The starting design is an antibody Fv that sits on the RNase III domain of ribonuclease 3 from Wigglesworthia glossinidia brevipalpis, holding it mainly through the VH loops. Every structure and binding effect described here is a computational prediction, not a measurement.

Target sequence: FNKLQKKMGYLFHNNIILKQALTHRSFSSKNNERLEFLGDSILNYIISDALYNNFTNIPEGKLSQMRSYLVRGNTLAEIAREFCLGDYLILGIGEVKTGGKNRDSILSNAMEAIIGGIFLDSN

Starting design: VH: QITLKESGPTLVKPTQTLTLTCTVSGFSLTDEGVHWIRQPPGKALEWLGVIYYSDDKQYNAAFMSRLTITKDNSKNQVVLTMNNMDPVDTATYYCARREGPRYAFDYWGQGTLVTVSS VL: DIQMTQSPSSLSASVGDRVTITCKASQDIDDDLAWYQQKPGKAPKLLIYDTSKRATGVPDRFSGSGYGTDFTFTISSLQPEDIATYFCQQGYDGPFTFGQGTKLEIK

Residues are numbered sequentially along each chain. Binder residues carry the label VH or VL, and unlabelled residues belong to the target.

The Fv covers two main stretches of the target. On the loop from R25 to K30, VH Y53 lies along several residues while VH D31 and VH E32 supply hydrogen bonds. On the stretch from I90 to V96, which runs from a loop into a helix, VH W47, VH Q58, VH Y103 and VL F96 gather around I93. VH Y52 reaches both stretches. This design is the first baseline, and a variant replaces the baseline only when it is predicted to bind better.

Trial 1 combines VH E32->L + VH Y52->L + VH R98->W, one substitution in each VH CDR, and predicted affinity decreases. In the baseline, VH E32 hydrogen-bonds to S28, while VH Y52 and VH R98 both rest against F27 and bond to the backbone of I93 and L91, respectively. The variant cannot be placed reliably on the target, so its contacts are unknown. Losing those polar groups may be costly, but no single substitution can be blamed.

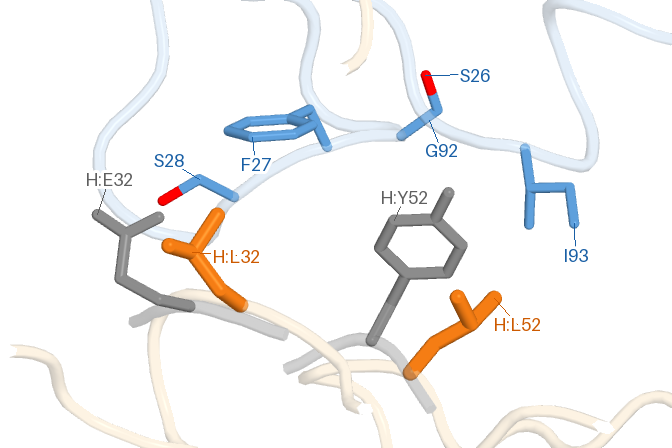
VH Y52->L and VH E32->L near S26, F27, S28, G92 and I93, with old side chains in gray, new ones in orange and target residues in blue. The close-ups each come from a single predicted structure, whose polar contacts are dashed; the text counts only contacts that most of the models share.

Trial 2 makes VH Q58->Y in CDR-H2, which is predicted to stabilize the complex. Tyrosine lies against I93 and G94, as glutamine does, and VH Y52 gains packing against I93. Since the partners of VH position 58 are unchanged, the likely benefit is that a broad ring covers this nonpolar patch better than a flexible amide. The substitution joins the baseline.

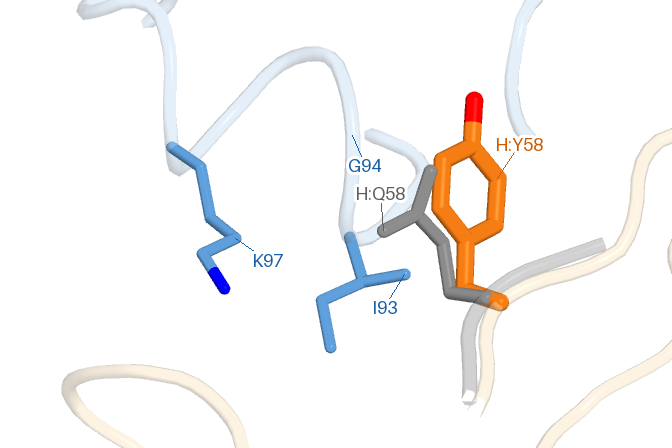
VH Q58->Y beside target I93, G94 and K97.

In trial 3, VH R102->P in CDR-H3 gives a better predicted binder. The arginine holds a positive charge close to that of target K101, whereas proline is uncharged and packs against I90. VL G94 also gains a backbone hydrogen bond to K97. Relief of repulsion and the new contacts apparently outweigh the losses: VH Y52 and VH Y58 no longer pack against I93, and VH R98 gives up its bond to L91. The proline is carried forward.

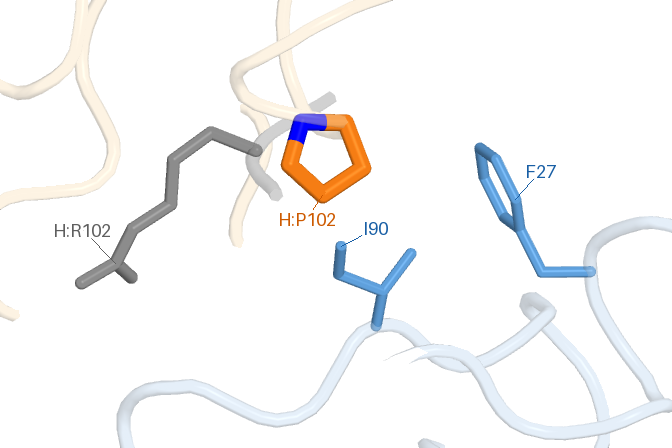
VH R102->P near target F27 and I90, with the old binder laid onto the new pose.

Trial 4 tests VH Y103->A, also in CDR-H3, and predicted affinity is essentially unchanged. In this baseline the tyrosine hydrogen-bonds to the backbone of L89, while alanine makes no lasting contact. Elsewhere, VH T30 loses a backbone bond to S29 and VH Y58 regains I93. Either the ring contributes little or these shifts offset one another. The baseline keeps VH Y103.

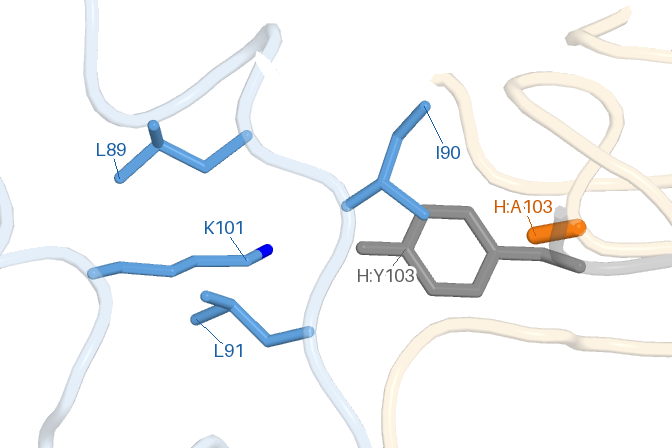
VH Y103->A with target L89, I90, L91 and K101.

For trial 5, VH E32->S in CDR-H1, the predicted effect is negative. Glutamate hydrogen-bonds to S28, but serine finds no steady partner. A hydroxyl can make hydrogen bonds too, so the problem is probably the shorter reach, perhaps along with the lost charge.

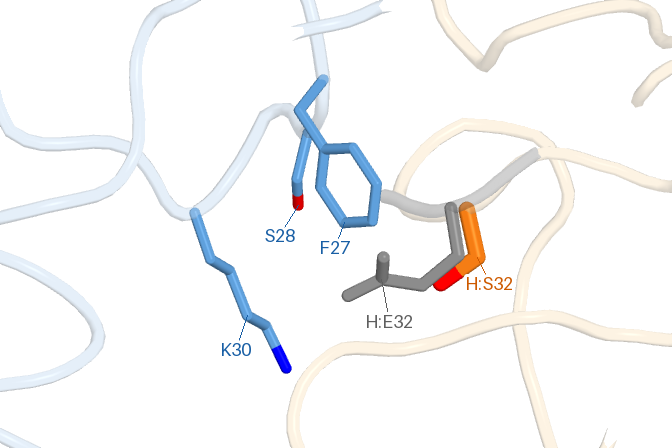
VH E32->S near target F27, S28 and K30.

Trial 6 brings together VH Y52->L + VH Y53->N + VL D32->L, in CDR-H2 and CDR-L1, and the result is a much poorer predicted binder. Both tyrosines pack against F27 and hydrogen-bond to the target backbone, whereas VL D32 only grazes K101. No dependable binding arrangement emerges for the variant. The lost rings are the natural suspects, although this trial cannot separate the three changes.

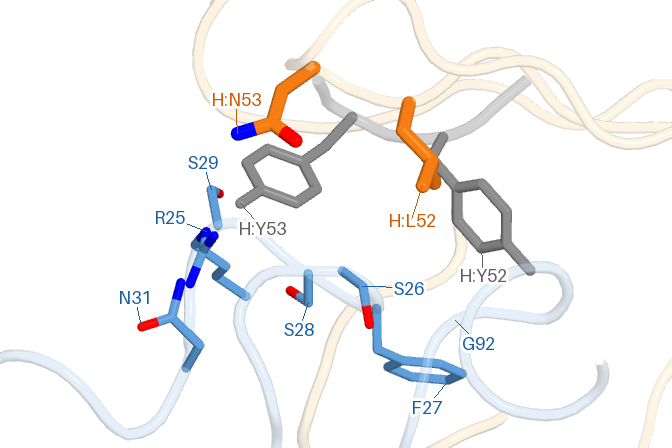
VH Y53->N and VH Y52->L with target R25 through S29, N31 and G92.

Trial 7 places VH D31->Y in CDR-H1, and predicted affinity decreases sharply. The residue keeps its backbone hydrogen bonds to S28 and S29 and still lies against K30, but its side-chain bond to S29 disappears. That modest change hardly explains so large an effect. Removing a negative charge near K30, or crowding the loop with a bulky ring, may add to the cost.

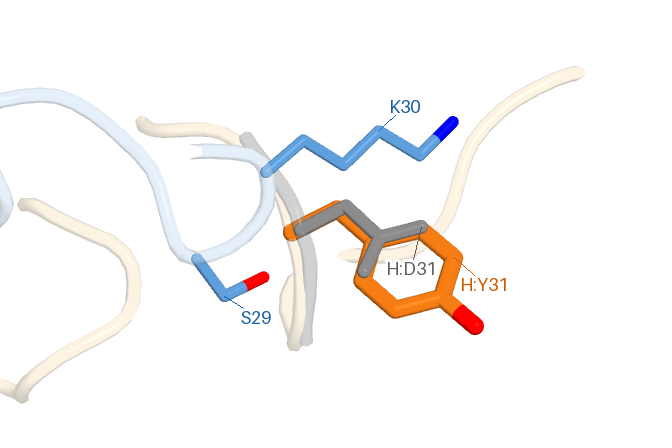
VH D31->Y beside target S29 and K30.

Trial 8, VH Y58->N, is predicted to destabilize the complex. The tyrosine's contact with G94 gives way to an asparagine contact with I93, and VL D93 loses its salt bridge to K97. A small polar amide probably covers this helix less well, and the effect seems to extend to the neighbouring VL loop.

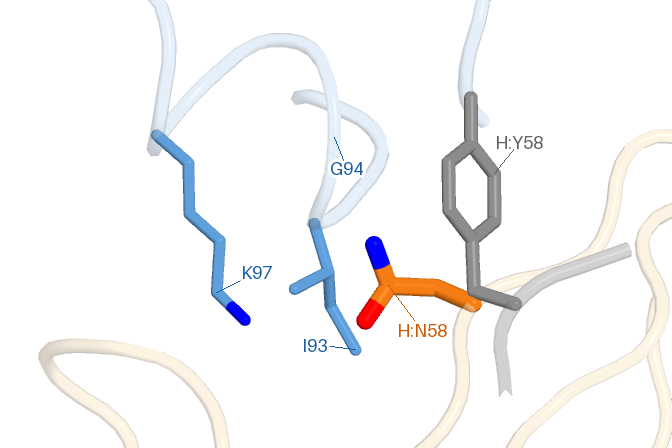
VH Y58->N with target I93, G94 and K97.

With VH Y52->T in trial 9, the predicted effect is strongly negative. This CDR-H2 tyrosine packs against F27 and G92 and hydrogen-bonds to the backbone of I93, linking the two target stretches. With threonine, the position of the Fv becomes uncertain. Threonine retains a hydroxyl but is presumably too short to span that gap.

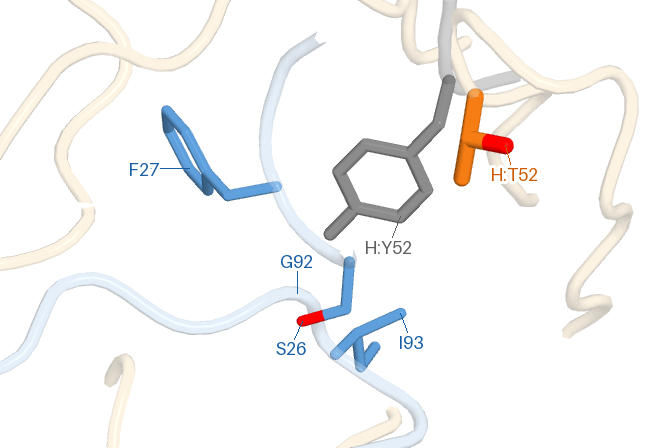
VH Y52->T among target S26, F27, G92 and I93.

Trial 10 changes the adjacent residue, VH Y53->I, and is predicted to destabilize the complex severely. The tyrosine lies along R25, F27, S28 and S29 and bonds to the backbone of R25. The variant yields no trustworthy structure to compare, but branched isoleucine has neither a flat face nor a hydroxyl, which probably makes it a poor match for this loop.

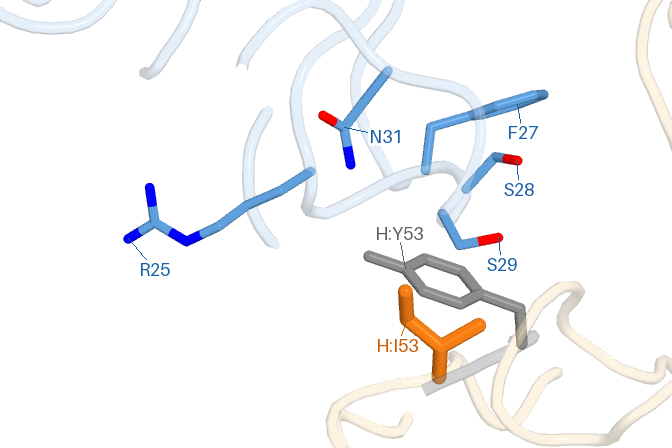
VH Y53->I with target R25, F27, S28, S29 and N31.

In trial 11, VH Y58->D makes a far poorer predicted binder. The baseline ring rests on G94, while the aspartate variant settles into no clear arrangement. One plausible reason is that a carboxylate gives up favourable contact with water when it approaches a nonpolar patch, and receives little in return.

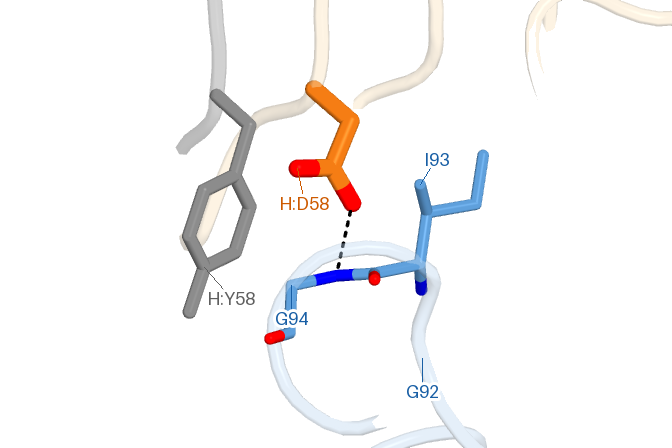
VH Y58->D near target G92, I93 and G94.

Trial 12 applies VH D31->E + VH D56->E + VH R98->L across the three VH CDRs, and predicted affinity increases. VH E31 keeps the backbone bonds to S28 and S29, loses the side-chain bond to S29, and forms a salt bridge with K30 that aspartate lacks in this baseline. VH L98 packs against F27, which the arginine only brushes. VH position 56 has no stable target contact before or after, and VH Y58 adds packing against I93 and K97. Both charge pairing and nonpolar packing could contribute, but their shares are unresolved. All three substitutions enter the baseline.

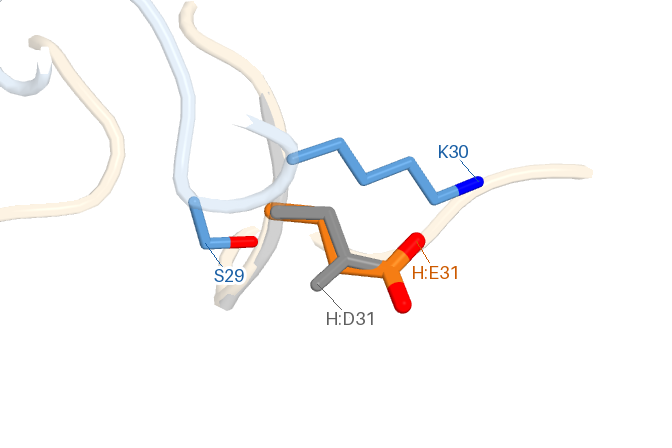
VH D31->E beside target S29 and K30.

Trial 13 makes VH L98->P in CDR-H3, and the predicted effect is positive. Proline has only a glancing contact with F27, where leucine packs against it, but VH P102 now packs against that ring. Because proline restricts the backbone, it may favour a loop shape that presents VH P102 to the target. VH P98 is carried forward.

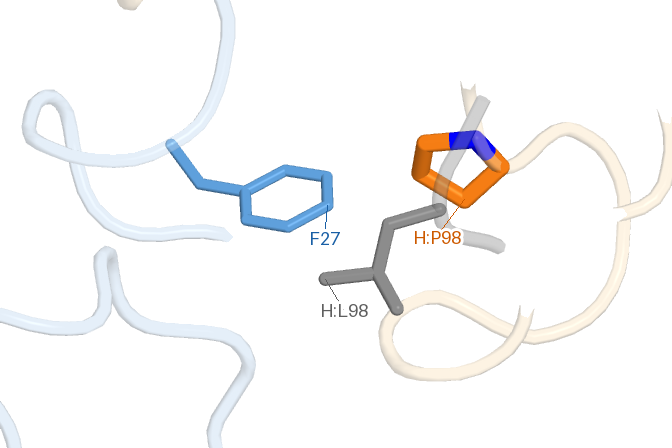
VH L98->P next to target F27.

Trial 14 tests VH Y53->L, and predicted affinity decreases. Leucine still touches S28 and S29 but loses the packing against R25 and F27, along with the bond to the R25 backbone. VH E31 gains contact with S29 and loses its salt bridge to K30. An aliphatic side chain seems able to do only part of the tyrosine's job.

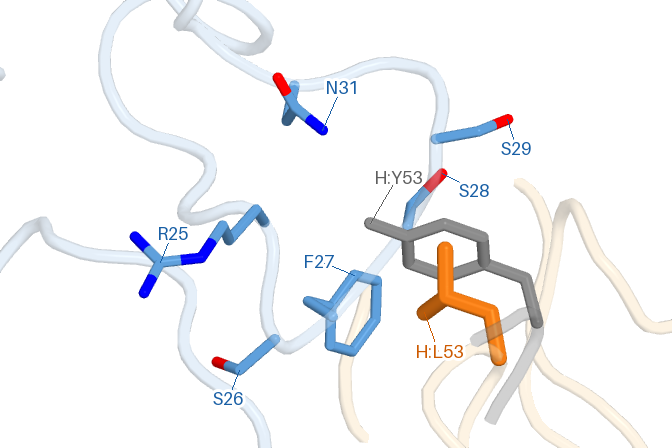
VH Y53->L with target R25 through S29 and N31.

Trial 15, VL G94->L in CDR-L3, is predicted to destabilize the complex greatly. The glycine's backbone hydrogen bond to K97 is replaced by leucine packing against I93. VH Y52 also gains packing there, but VH Y58 loses K97, and the hydrogen bonds from VH G100 to K19 and from VH Y103 to L91 disappear. Such scattered losses suggest that the added bulk shifts how the Fv sits.

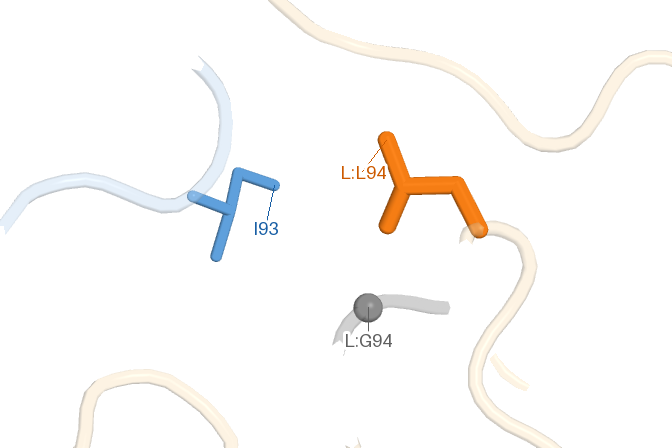
VL G94->L beside target I93.

Trial 16 combines VH E32->D + VH Y58->D + VL D93->S, with a strongly negative predicted effect. VH D32 preserves the hydrogen bond to S28, and VH D58 touches I93 and bonds to the backbone of G94. The losses centre on K97, which no longer has the VH Y58 ring, the packing and salt bridge of VL D93 in CDR-L3, or the backbone bond from VL G94. VL S93 makes no steady contact. Since VH Y58->D alone is very damaging in trial 11, the cost of the other two substitutions remains unknown.

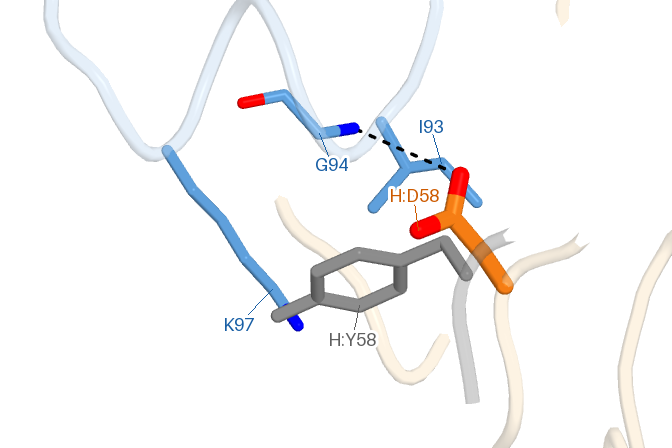
VH Y58->D with target I93, G94 and K97.

Trial 17 repeats VH Y52->T on the current baseline, and predicted affinity again decreases steeply. The tyrosine still joins F27 to G92 and the I93 backbone, and without it the model finds no convincing placement. The substitutions adopted since trial 9 evidently do not make up for that link.

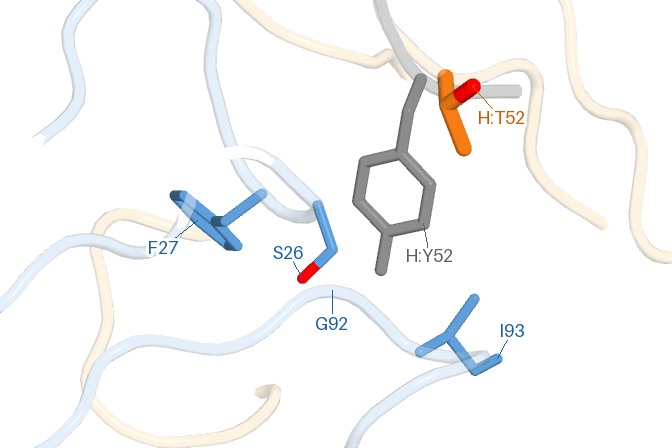
VH Y52->T near target S26, F27, G92 and I93.

The best design of the series is the baseline set in trial 13. Relative to the start it carries VH D31->E + VH D56->E + VH Q58->Y + VH R98->P + VH R102->P, and it is a far better predicted binder.

Final design: VH: QITLKESGPTLVKPTQTLTLTCTVSGFSLTEEGVHWIRQPPGKALEWLGVIYYSDEKYYNAAFMSRLTITKDNSKNQVVLTMNNMDPVDTATYYCARPEGPPYAFDYWGQGTLVTVSS VL: DIQMTQSPSSLSASVGDRVTITCKASQDIDDDLAWYQQKPGKAPKLLIYDTSKRATGVPDRFSGSGYGTDFTFTISSLQPEDIATYFCQQGYDGPFTFGQGTKLEIK

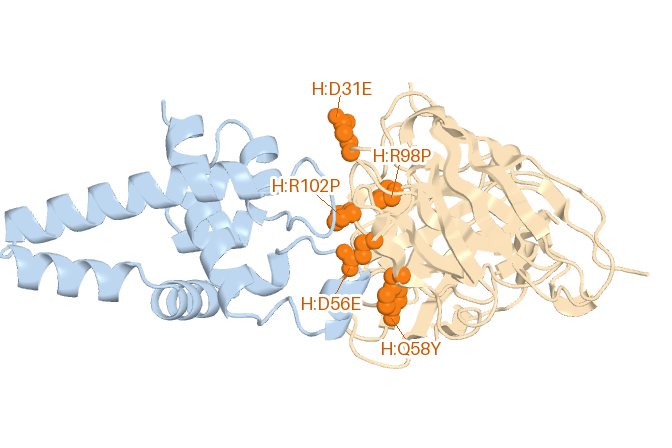
The whole final complex, with the target in pale blue, the binder in pale orange and the side chains that differ from the start as orange spheres.

Against this target, the predictions favour an interface built on three CDR-H2 tyrosines. VH Y52 links F27 to G92 and I93, VH Y53 lies along the loop from R25 to S29, and VH Y58 covers I93, G94 and K97. Around them, the preferred residues are an acid at VH position 31, near K30, and a side chain at VH position 32 that can hydrogen-bond to S28, as glutamate does. In CDR-H3, prolines are favoured at VH positions 98 and 102, with the latter packing against F27 and I90. VL position 94 does better as glycine than as leucine. VL D93 pairs with K97, and VH W47 and VL F96 flank I93, though none of these three is tested alone.

The predictions argue against smaller replacements for the three tyrosines, especially threonine at VH position 52, isoleucine at VH position 53 and aspartate at VH position 58. They also disfavour a positive charge near K101, a bulky ring at VH position 31, and extra packing on I93 that comes at the expense of the surrounding hydrogen bonds.